# A nanobody against Chlamydiota thioredoxin

The target is thioredoxin from Chlamydiota, a member of a family of small disulfide-reducing proteins.

Target sequence: MSEFIKEILEDDFDKETRQGTMLIDFFADWCGPCRQLTPILEEVAKEVKEVNFIKINIDAAQTVAARLEITSIPTLVLLKDGKEVDRVVGLIEADDLKTFLAKA

Starting nanobody: QVQLQESGGGLVQPGGSLRLSCAASGSISNVSYMGWYRQAPGKQREPVAISSPGEPPYYAEPVKGRFTISRDNAQNKVYLQMNSLKPEDTAVYYCWLLLPGSIFGSWGQGTQVTVSS

This is the structural model for those sequences.
Amino acid sequence: MSEFIKEILEDDFDKETRQGTMLIDFFADWCGPCRQLTPILEEVAKEVKEVNFIKINIDAAQTVAARLEITSIPTLVLLKDGKEVDRVVGLIEADDLKTFLAKA
Amino acid sequence: QVQLQESGGGLVQPGGSLRLSCAASGSISNVSYMGWYRQAPGKQREPVAISSPGEPPYYAEPVKGRFTISRDNAQNKVYLQMNSLKPEDTAVYYCWLLLPGSIFGSWGQGTQVTVSS
Repeated sequence: MSEFIKEILEDDFDKETRQGTMLIDFFADWCGPCRQLTPILEEVAKEVKEVNFIKINIDAAQTVAARLEITSIPTLVLLKDGKEVDRVVGLIEADDLKTFLAKA
Repeated sequence: QVQLQESGGGLVQPGGSLRLSCAASGSISNVSYMGWYRQAPGKQREPVAISSPGEPPYYAEPVKGRFTISRDNAQNKVYLQMNSLKPEDTAVYYCWLLLPGSIFGSWGQGTQVTVSS
């Protein structure tokens, strides 16, 4: 269990993402690249404390995934106060992720 | 659209084995992920075993060491060998595949597996 990335359930998505700066990792347990991304997210989460790192399993969150038009995984969605700022599809290195997060 | 047809389910005693088979109506050589989900009564459908080219298969923790997924691209089939079956393996098992560019795949009709004395 990661102490830096909070896993949320579909029913809690709107409540958890309504305020603040959120980075949302859309993943599935069977997704190899998703597993490779986790240590990168953990590394950046230790440095970038103003961003809330959360993840949601698409196998248990098909309505939210469809609503946000997630078409491949991993996908990282950056929200500010409930509004999407930008997104990244696929793996990303830590330095590039920090640059991405600065957009919010 | 690829259509999927499962077979091989049934009633088996604890400790027994079953082999599930899934026939696809078209080629599966270019699919990104293919495998098996299951849904027990009152539970959400969950991944069981999923094959991806170039990677080791994914297995859910409760089935590791007991289940083996394989695929035969020439025959457009995927198989799930289920050994050392337990009552908690009782579920409807669904064949599933995912084409590139989507996270919502195609499902078969499901086959019942019942593990009971």

The site is mostly loop, spanning target Asp29 to Pro33, Ile58 to Gln62, and Ile70 to Ile73. Numbering is sequential along each chain and follows no antibody scheme. All structures and binding outcomes here are computed, and none is measured experimentally.

Initially, binder Tyr33, Pro47, Ile50, Tyr58, Trp96 and Leu98 surround target Trp30, while framework Tyr37 hydrogen-bonds to target Trp30 and Asp59. CDR3 meets a neighbouring patch through Ile103 and Phe104. Each round mutates the parent sequence, the best design so far, and is compared with it.

## The pocket around target Trp30

Round 1 changes tyrosine 33 to tryptophan in CDR1 and tyrosine 58 to histidine in CDR2, and predicted affinity is much lower. The new tryptophan only grazes target Trp30, and the histidine leaves target Asp29 and Trp30 for Arg35. The binder shifts and its Tyr37 loses the hydrogen bond to Trp30, suggesting that these rings fit the pocket poorly together.

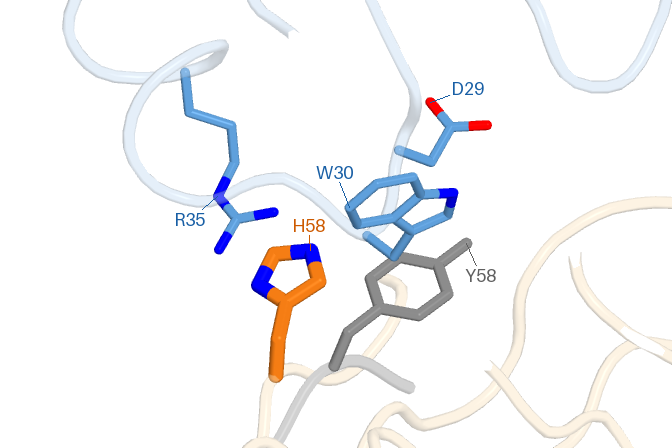
Tyrosine 58 to histidine near target Asp29, Trp30 and Arg35, with the old side chain gray, the new one orange and target residues blue. The close-ups each come from a single predicted structure, whose polar contacts are dashed; the text counts only contacts that most of the models share.

Round 2 pairs tyrosine 33 to aspartate with isoleucine 103 to valine, giving lower predicted affinity. The short, charged aspartate hardly reaches target Trp30, while valine trades target Ile70 for Ile73. Reduced nonpolar coverage may be responsible.

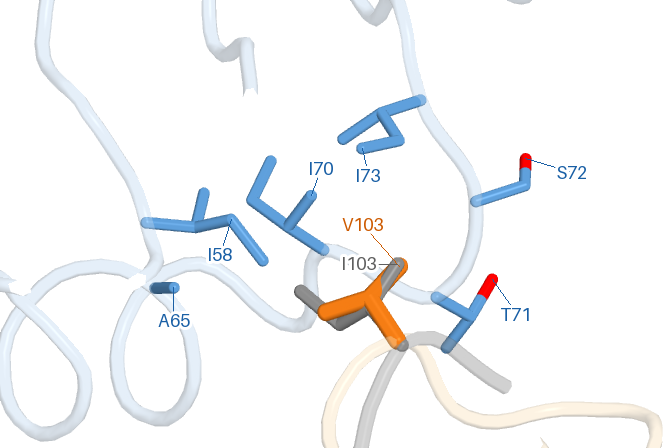
Isoleucine 103 to valine beside target Ile58 and Ile70 to Ile73.

With tyrosine 33 to arginine and leucine 98 to alanine in round 3, predicted affinity is lower. Arginine still lies against target Trp30, but the small CDR3 alanine makes no lasting contact, and binder Trp96 also loses Trp30. That side of the pocket probably loosens.

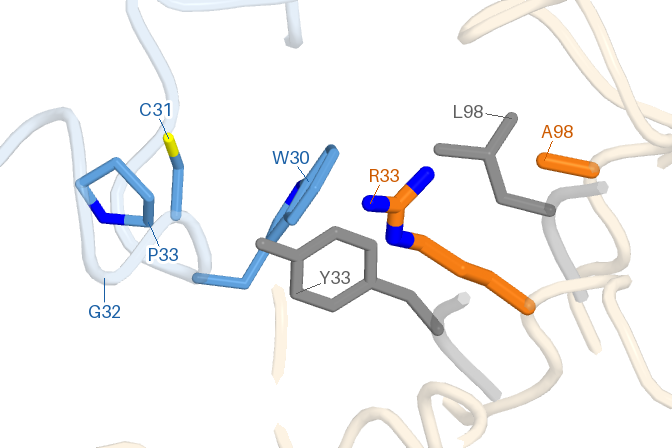
Tyrosine 33 to arginine and leucine 98 to alanine near target Trp30 to Pro33.

## CDR3 and the pocket walls

Round 4 introduces isoleucine 103 to phenylalanine and phenylalanine 104 to isoleucine, and predicted affinity is far lower. Phe103 gains a backbone hydrogen bond with target Thr71 but gives up Ile70 and Ser72, perhaps because a rigid ring fits less well. Ile104 makes none of the former contacts with target Gln62, Ala65 and Ala66.

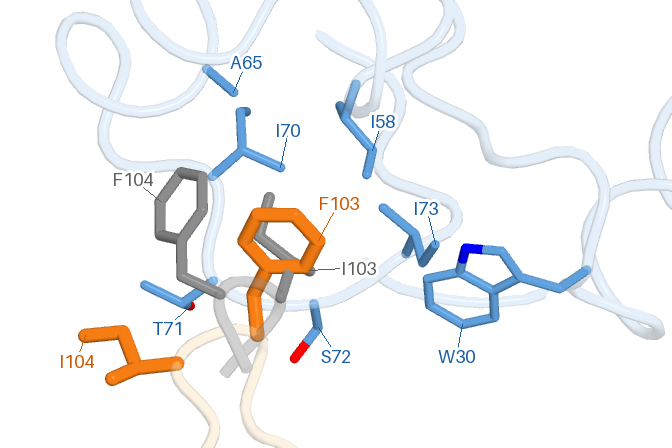
Isoleucine 103 to phenylalanine and phenylalanine 104 to isoleucine near target Ile58, Ala65 and Thr71.

Tyrosine 33 to leucine and phenylalanine 104 to threonine, in round 5, yield much lower predicted affinity. The original rings touch target Trp30 and the Gln62 region, respectively. The variant cannot be placed reliably, so its contacts are unknown.

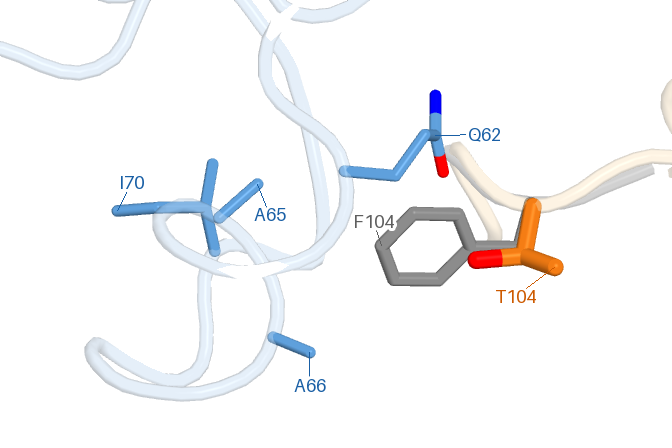
Phenylalanine 104 to threonine near target Gln62, Ala65 and Ala66.

In round 6, tyrosine 58 to threonine and glycine 101 to serine lower predicted affinity sharply. No dependable binding arrangement emerges. Gly101 only brushes target Thr71 in the parent sequence, whereas Tyr58 covers target Asp29 and Trp30, which a short threonine may not reach.

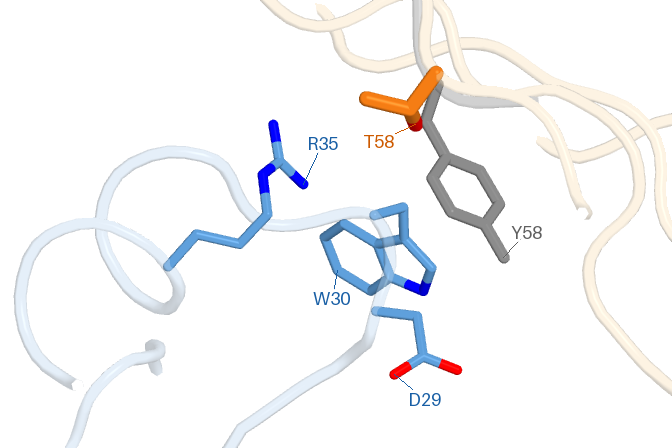
Tyrosine 58 to threonine, overlaid on the parent complex, near target Asp29, Trp30 and Arg35.

Round 7 combines tyrosine 33 to aspartate with isoleucine 50 to threonine in CDR2; predicted affinity is far lower. The binder's position is uncertain. Both mutations put smaller, more polar groups beside target Trp30, plausibly a poor setting for its indole ring.

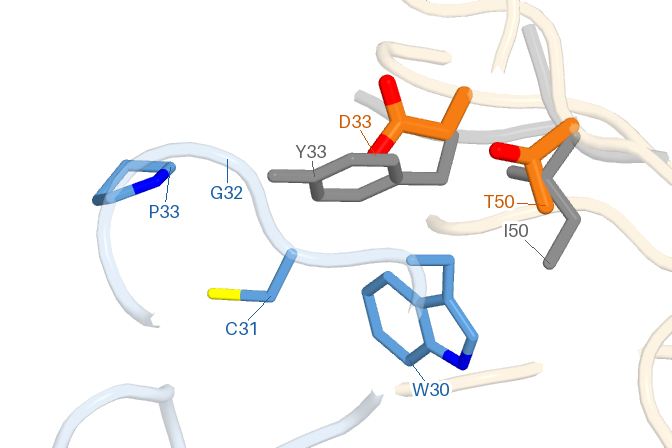
Tyrosine 33 to aspartate and isoleucine 50 to threonine, overlaid on the parent complex, near target Trp30 to Pro33.

For round 8, valine 31 to isoleucine in CDR1 and serine 102 to glycine in CDR3, predicted affinity is lower. Position 31 has no stable target contact either way, position 102 still skims target Thr71, and binder Pro47 gains target Asp59. These contacts do not explain the decline.

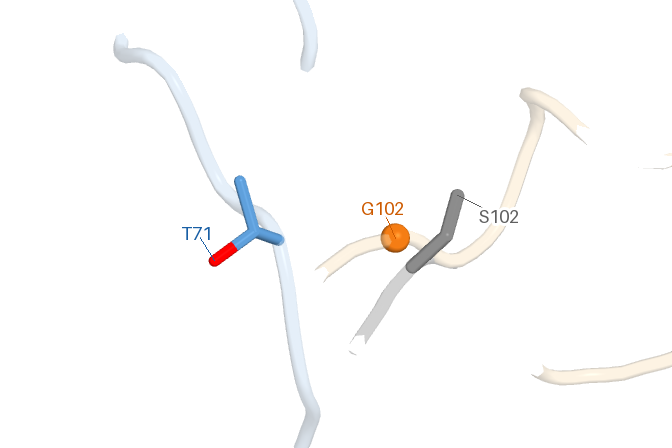
Serine 102 to glycine beside target Thr71.

Round 9 makes two CDR3 mutations, tryptophan 96 to tyrosine and isoleucine 103 to threonine, and predicted affinity is much lower. The complex is too uncertain to read. A smaller ring against target Trp30 and a polar group facing target Ile58 and Ile70 could weaken both patches.

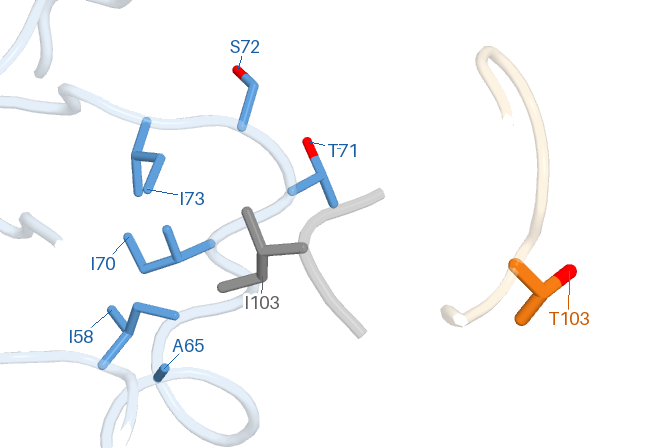
Isoleucine 103 to threonine, overlaid on the parent complex, near target Ile58 and Ile70 to Ile73.

When round 10 joins tyrosine 33 to leucine with isoleucine 103 to threonine, predicted affinity is far lower. Leucine keeps contact with target Trp30, but threonine retains just a glancing touch on target Thr71. Binder Phe104 also leaves target Gln62 and Ala66, suggesting that CDR3 needs a hydrophobic anchor at 103.

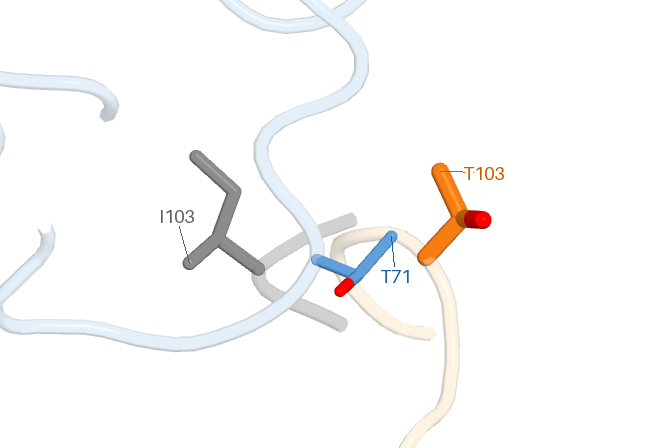
Isoleucine 103 to threonine near target Thr71, with the parent binder overlaid on the new complex.

Round 11 tests tyrosine 58 to leucine and serine 102 to proline, with markedly lower predicted affinity. No trustworthy complex results. Leucine removes the ring against target Asp29 and Trp30, while proline constrains the backbone near target Thr71; either could matter.

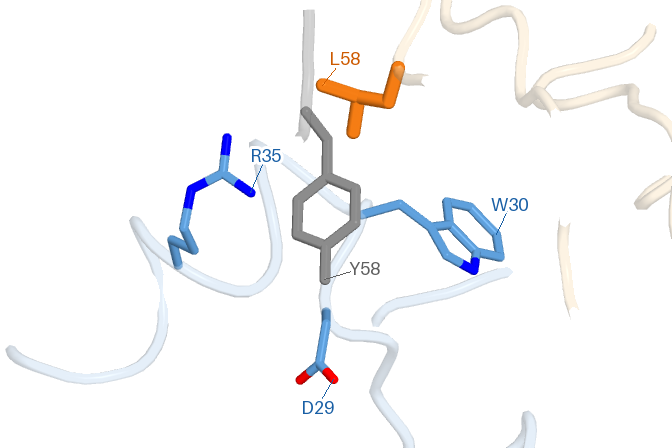
Tyrosine 58 to leucine near target Asp29, Trp30 and Arg35.

Tyrosine 33 to phenylalanine and phenylalanine 104 to leucine give far lower predicted affinity in round 12. Phe33 still meets target Trp30, but Leu104 keeps only target Gln62. Binder Ile103 loses target Ile58, Ile70 and Ser72, so the cost may lie in how the neighbouring loop residue sits.

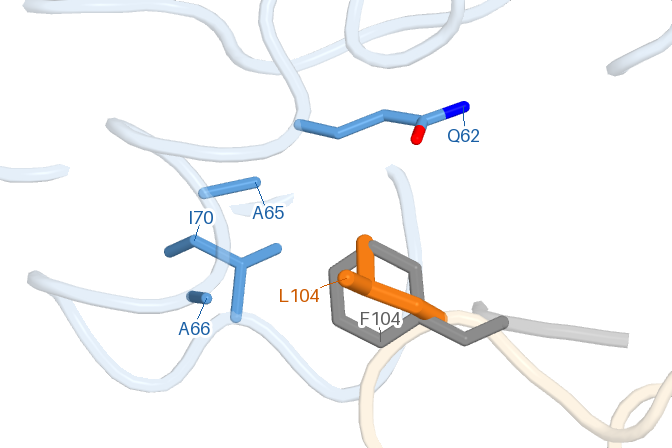
Phenylalanine 104 to leucine near target Gln62, Ala65 and Ala66.

## The CDR1 and CDR2 walls

Round 13 changes isoleucine 50 to valine and tyrosine 58 to isoleucine, and predicted affinity is much lower. The binder's placement is unresolved. Both replacements are hydrophobic but smaller than the residues that flank target Trp30, hinting that size and shape matter here.

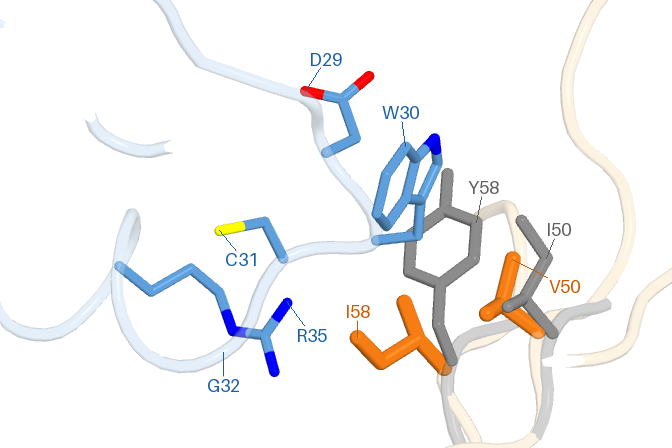
Tyrosine 58 to isoleucine and isoleucine 50 to valine, overlaid on the parent complex, near target Asp29, Trp30 and Arg35.

After tyrosine 33 to valine and serine 102 to arginine in round 14, predicted affinity is far lower. The model settles on no reliable arrangement. Valine may fall short of target Trp30, or arginine may crowd the loop near target Thr71.

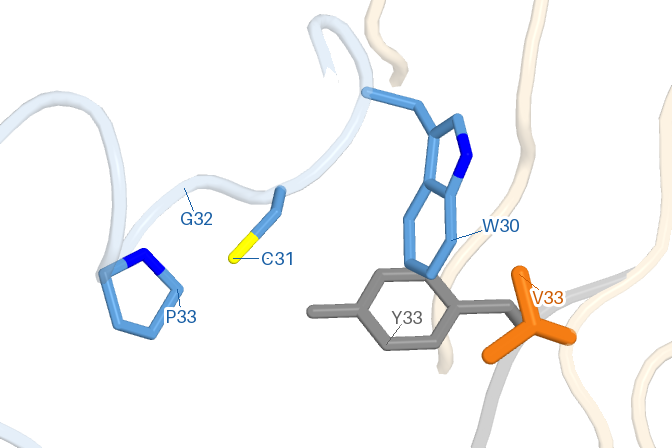
Tyrosine 33 to valine near target Trp30 to Pro33.

## CDR3 along the target's Thr71 loop

Round 15 brings tyrosine 33 to asparagine and isoleucine 103 to methionine, for much lower predicted affinity. Asparagine still contacts target Trp30, methionine swaps target Ser72 for Ile73, and binder Pro47 gains target Asp59. Such modest changes leave the large drop unexplained.

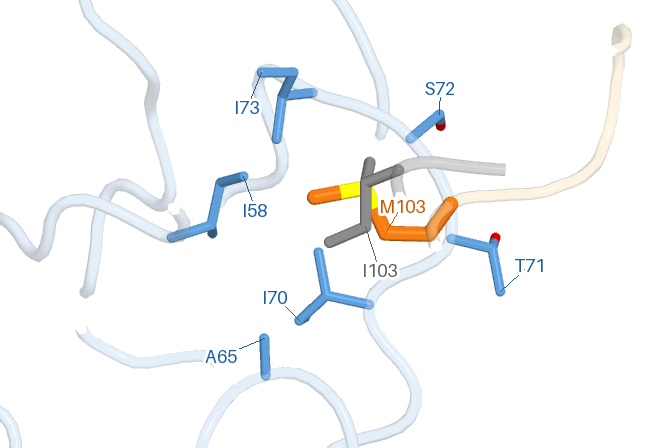
Isoleucine 103 to methionine beside target Ile58 and Ile70 to Ile73.

Round 16 applies glycine 101 to alanine and phenylalanine 104 to proline, and predicted affinity is higher. Alanine lightly touches target Ser72 as well as Thr71, while proline gives up the phenylalanine's contacts. Binder Ile103 now also reaches target Ile73 and forms a backbone hydrogen bond with Thr71, and binder Pro47 gains target Asp59. Both mutations restrict backbone motion and may hold CDR3 in a favorable shape, though their effects cannot be separated. Both enter the parent sequence.

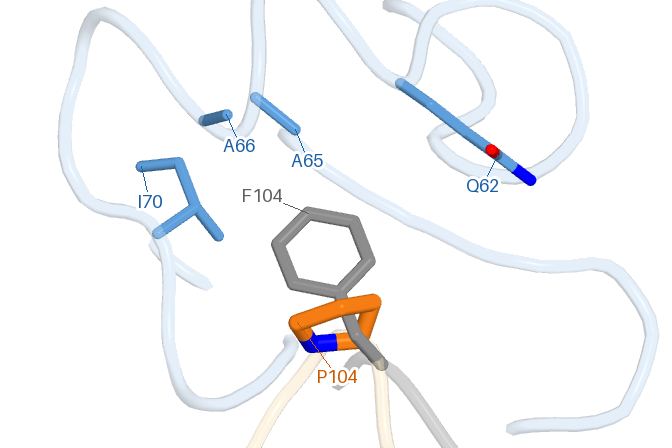
Phenylalanine 104 to proline near target Gln62, Ala65 and Ala66.

Round 17 adds tyrosine 33 to arginine and isoleucine 103 to leucine, giving higher predicted affinity than the new parent sequence. Arginine, like tyrosine, rests against target Trp30, where its long chain and flat charged group could suit the indole. Leucine preserves the isoleucine's contacts and backbone hydrogen bond and also reaches Trp30, plausibly linking the two patches. Both mutations are kept, and neither can be credited alone.

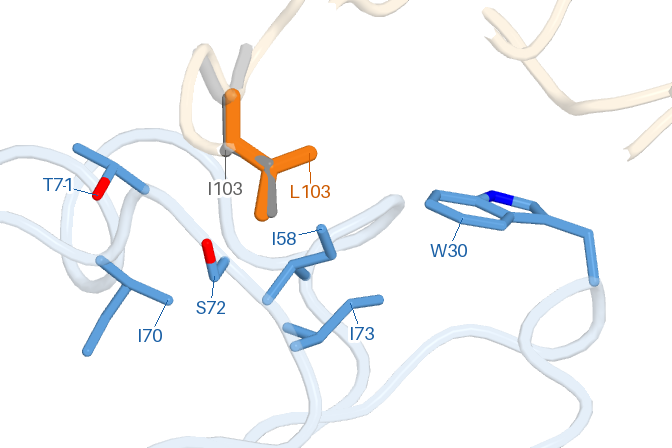
Isoleucine 103 to leucine among target Trp30, Ile58 and Ile70 to Ile73.

## The complete interface

The best design comes from round 17 and carries Arg33, Ala101, Leu103 and Pro104. Its predicted affinity is far higher than that of the starting nanobody, and its interface is modelled confidently.

Final sequence: QVQLQESGGGLVQPGGSLRLSCAASGSISNVSRMGWYRQAPGKQREPVAISSPGEPPYYAEPVKGRFTISRDNAQNKVYLQMNSLKPEDTAVYYCWLLLPASLPGSWGQGTQVTVSS

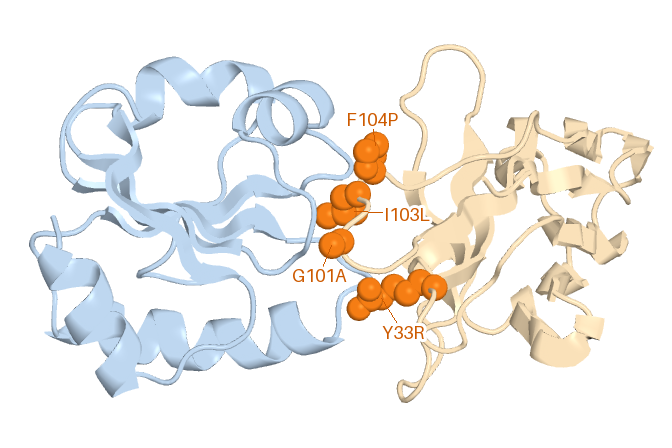
The final complex, with the target pale blue, the binder pale orange and side chains that differ from the start as orange spheres.

The predictions favor enclosing target Trp30 with bulky aromatic and aliphatic side chains: binder Ile50, Tyr58, Trp96 and Leu98, alongside Pro47 and a long residue such as arginine at 33. Binder Tyr37 supplies hydrogen bonds to target Trp30 and Asp59, and binder Glu55 bonds to the backbone of target Gly32.

In CDR3, they favor a branched hydrophobic residue at 103, leucine in the best design, spanning target Trp30, Ile58 and Ile70 to Ile73. The backbones of binder residues 102 and 103 hydrogen-bond to target Thr71. Alanine at 101 and proline at 104 are favored together, and position 104 need not touch the target.

The predictions disfavor shrinking the pocket walls, replacing binder Tyr58 or Ser102, and placing short polar residues at 33 or 103. Because every round changes two positions, these preferences remain inferences from pairs.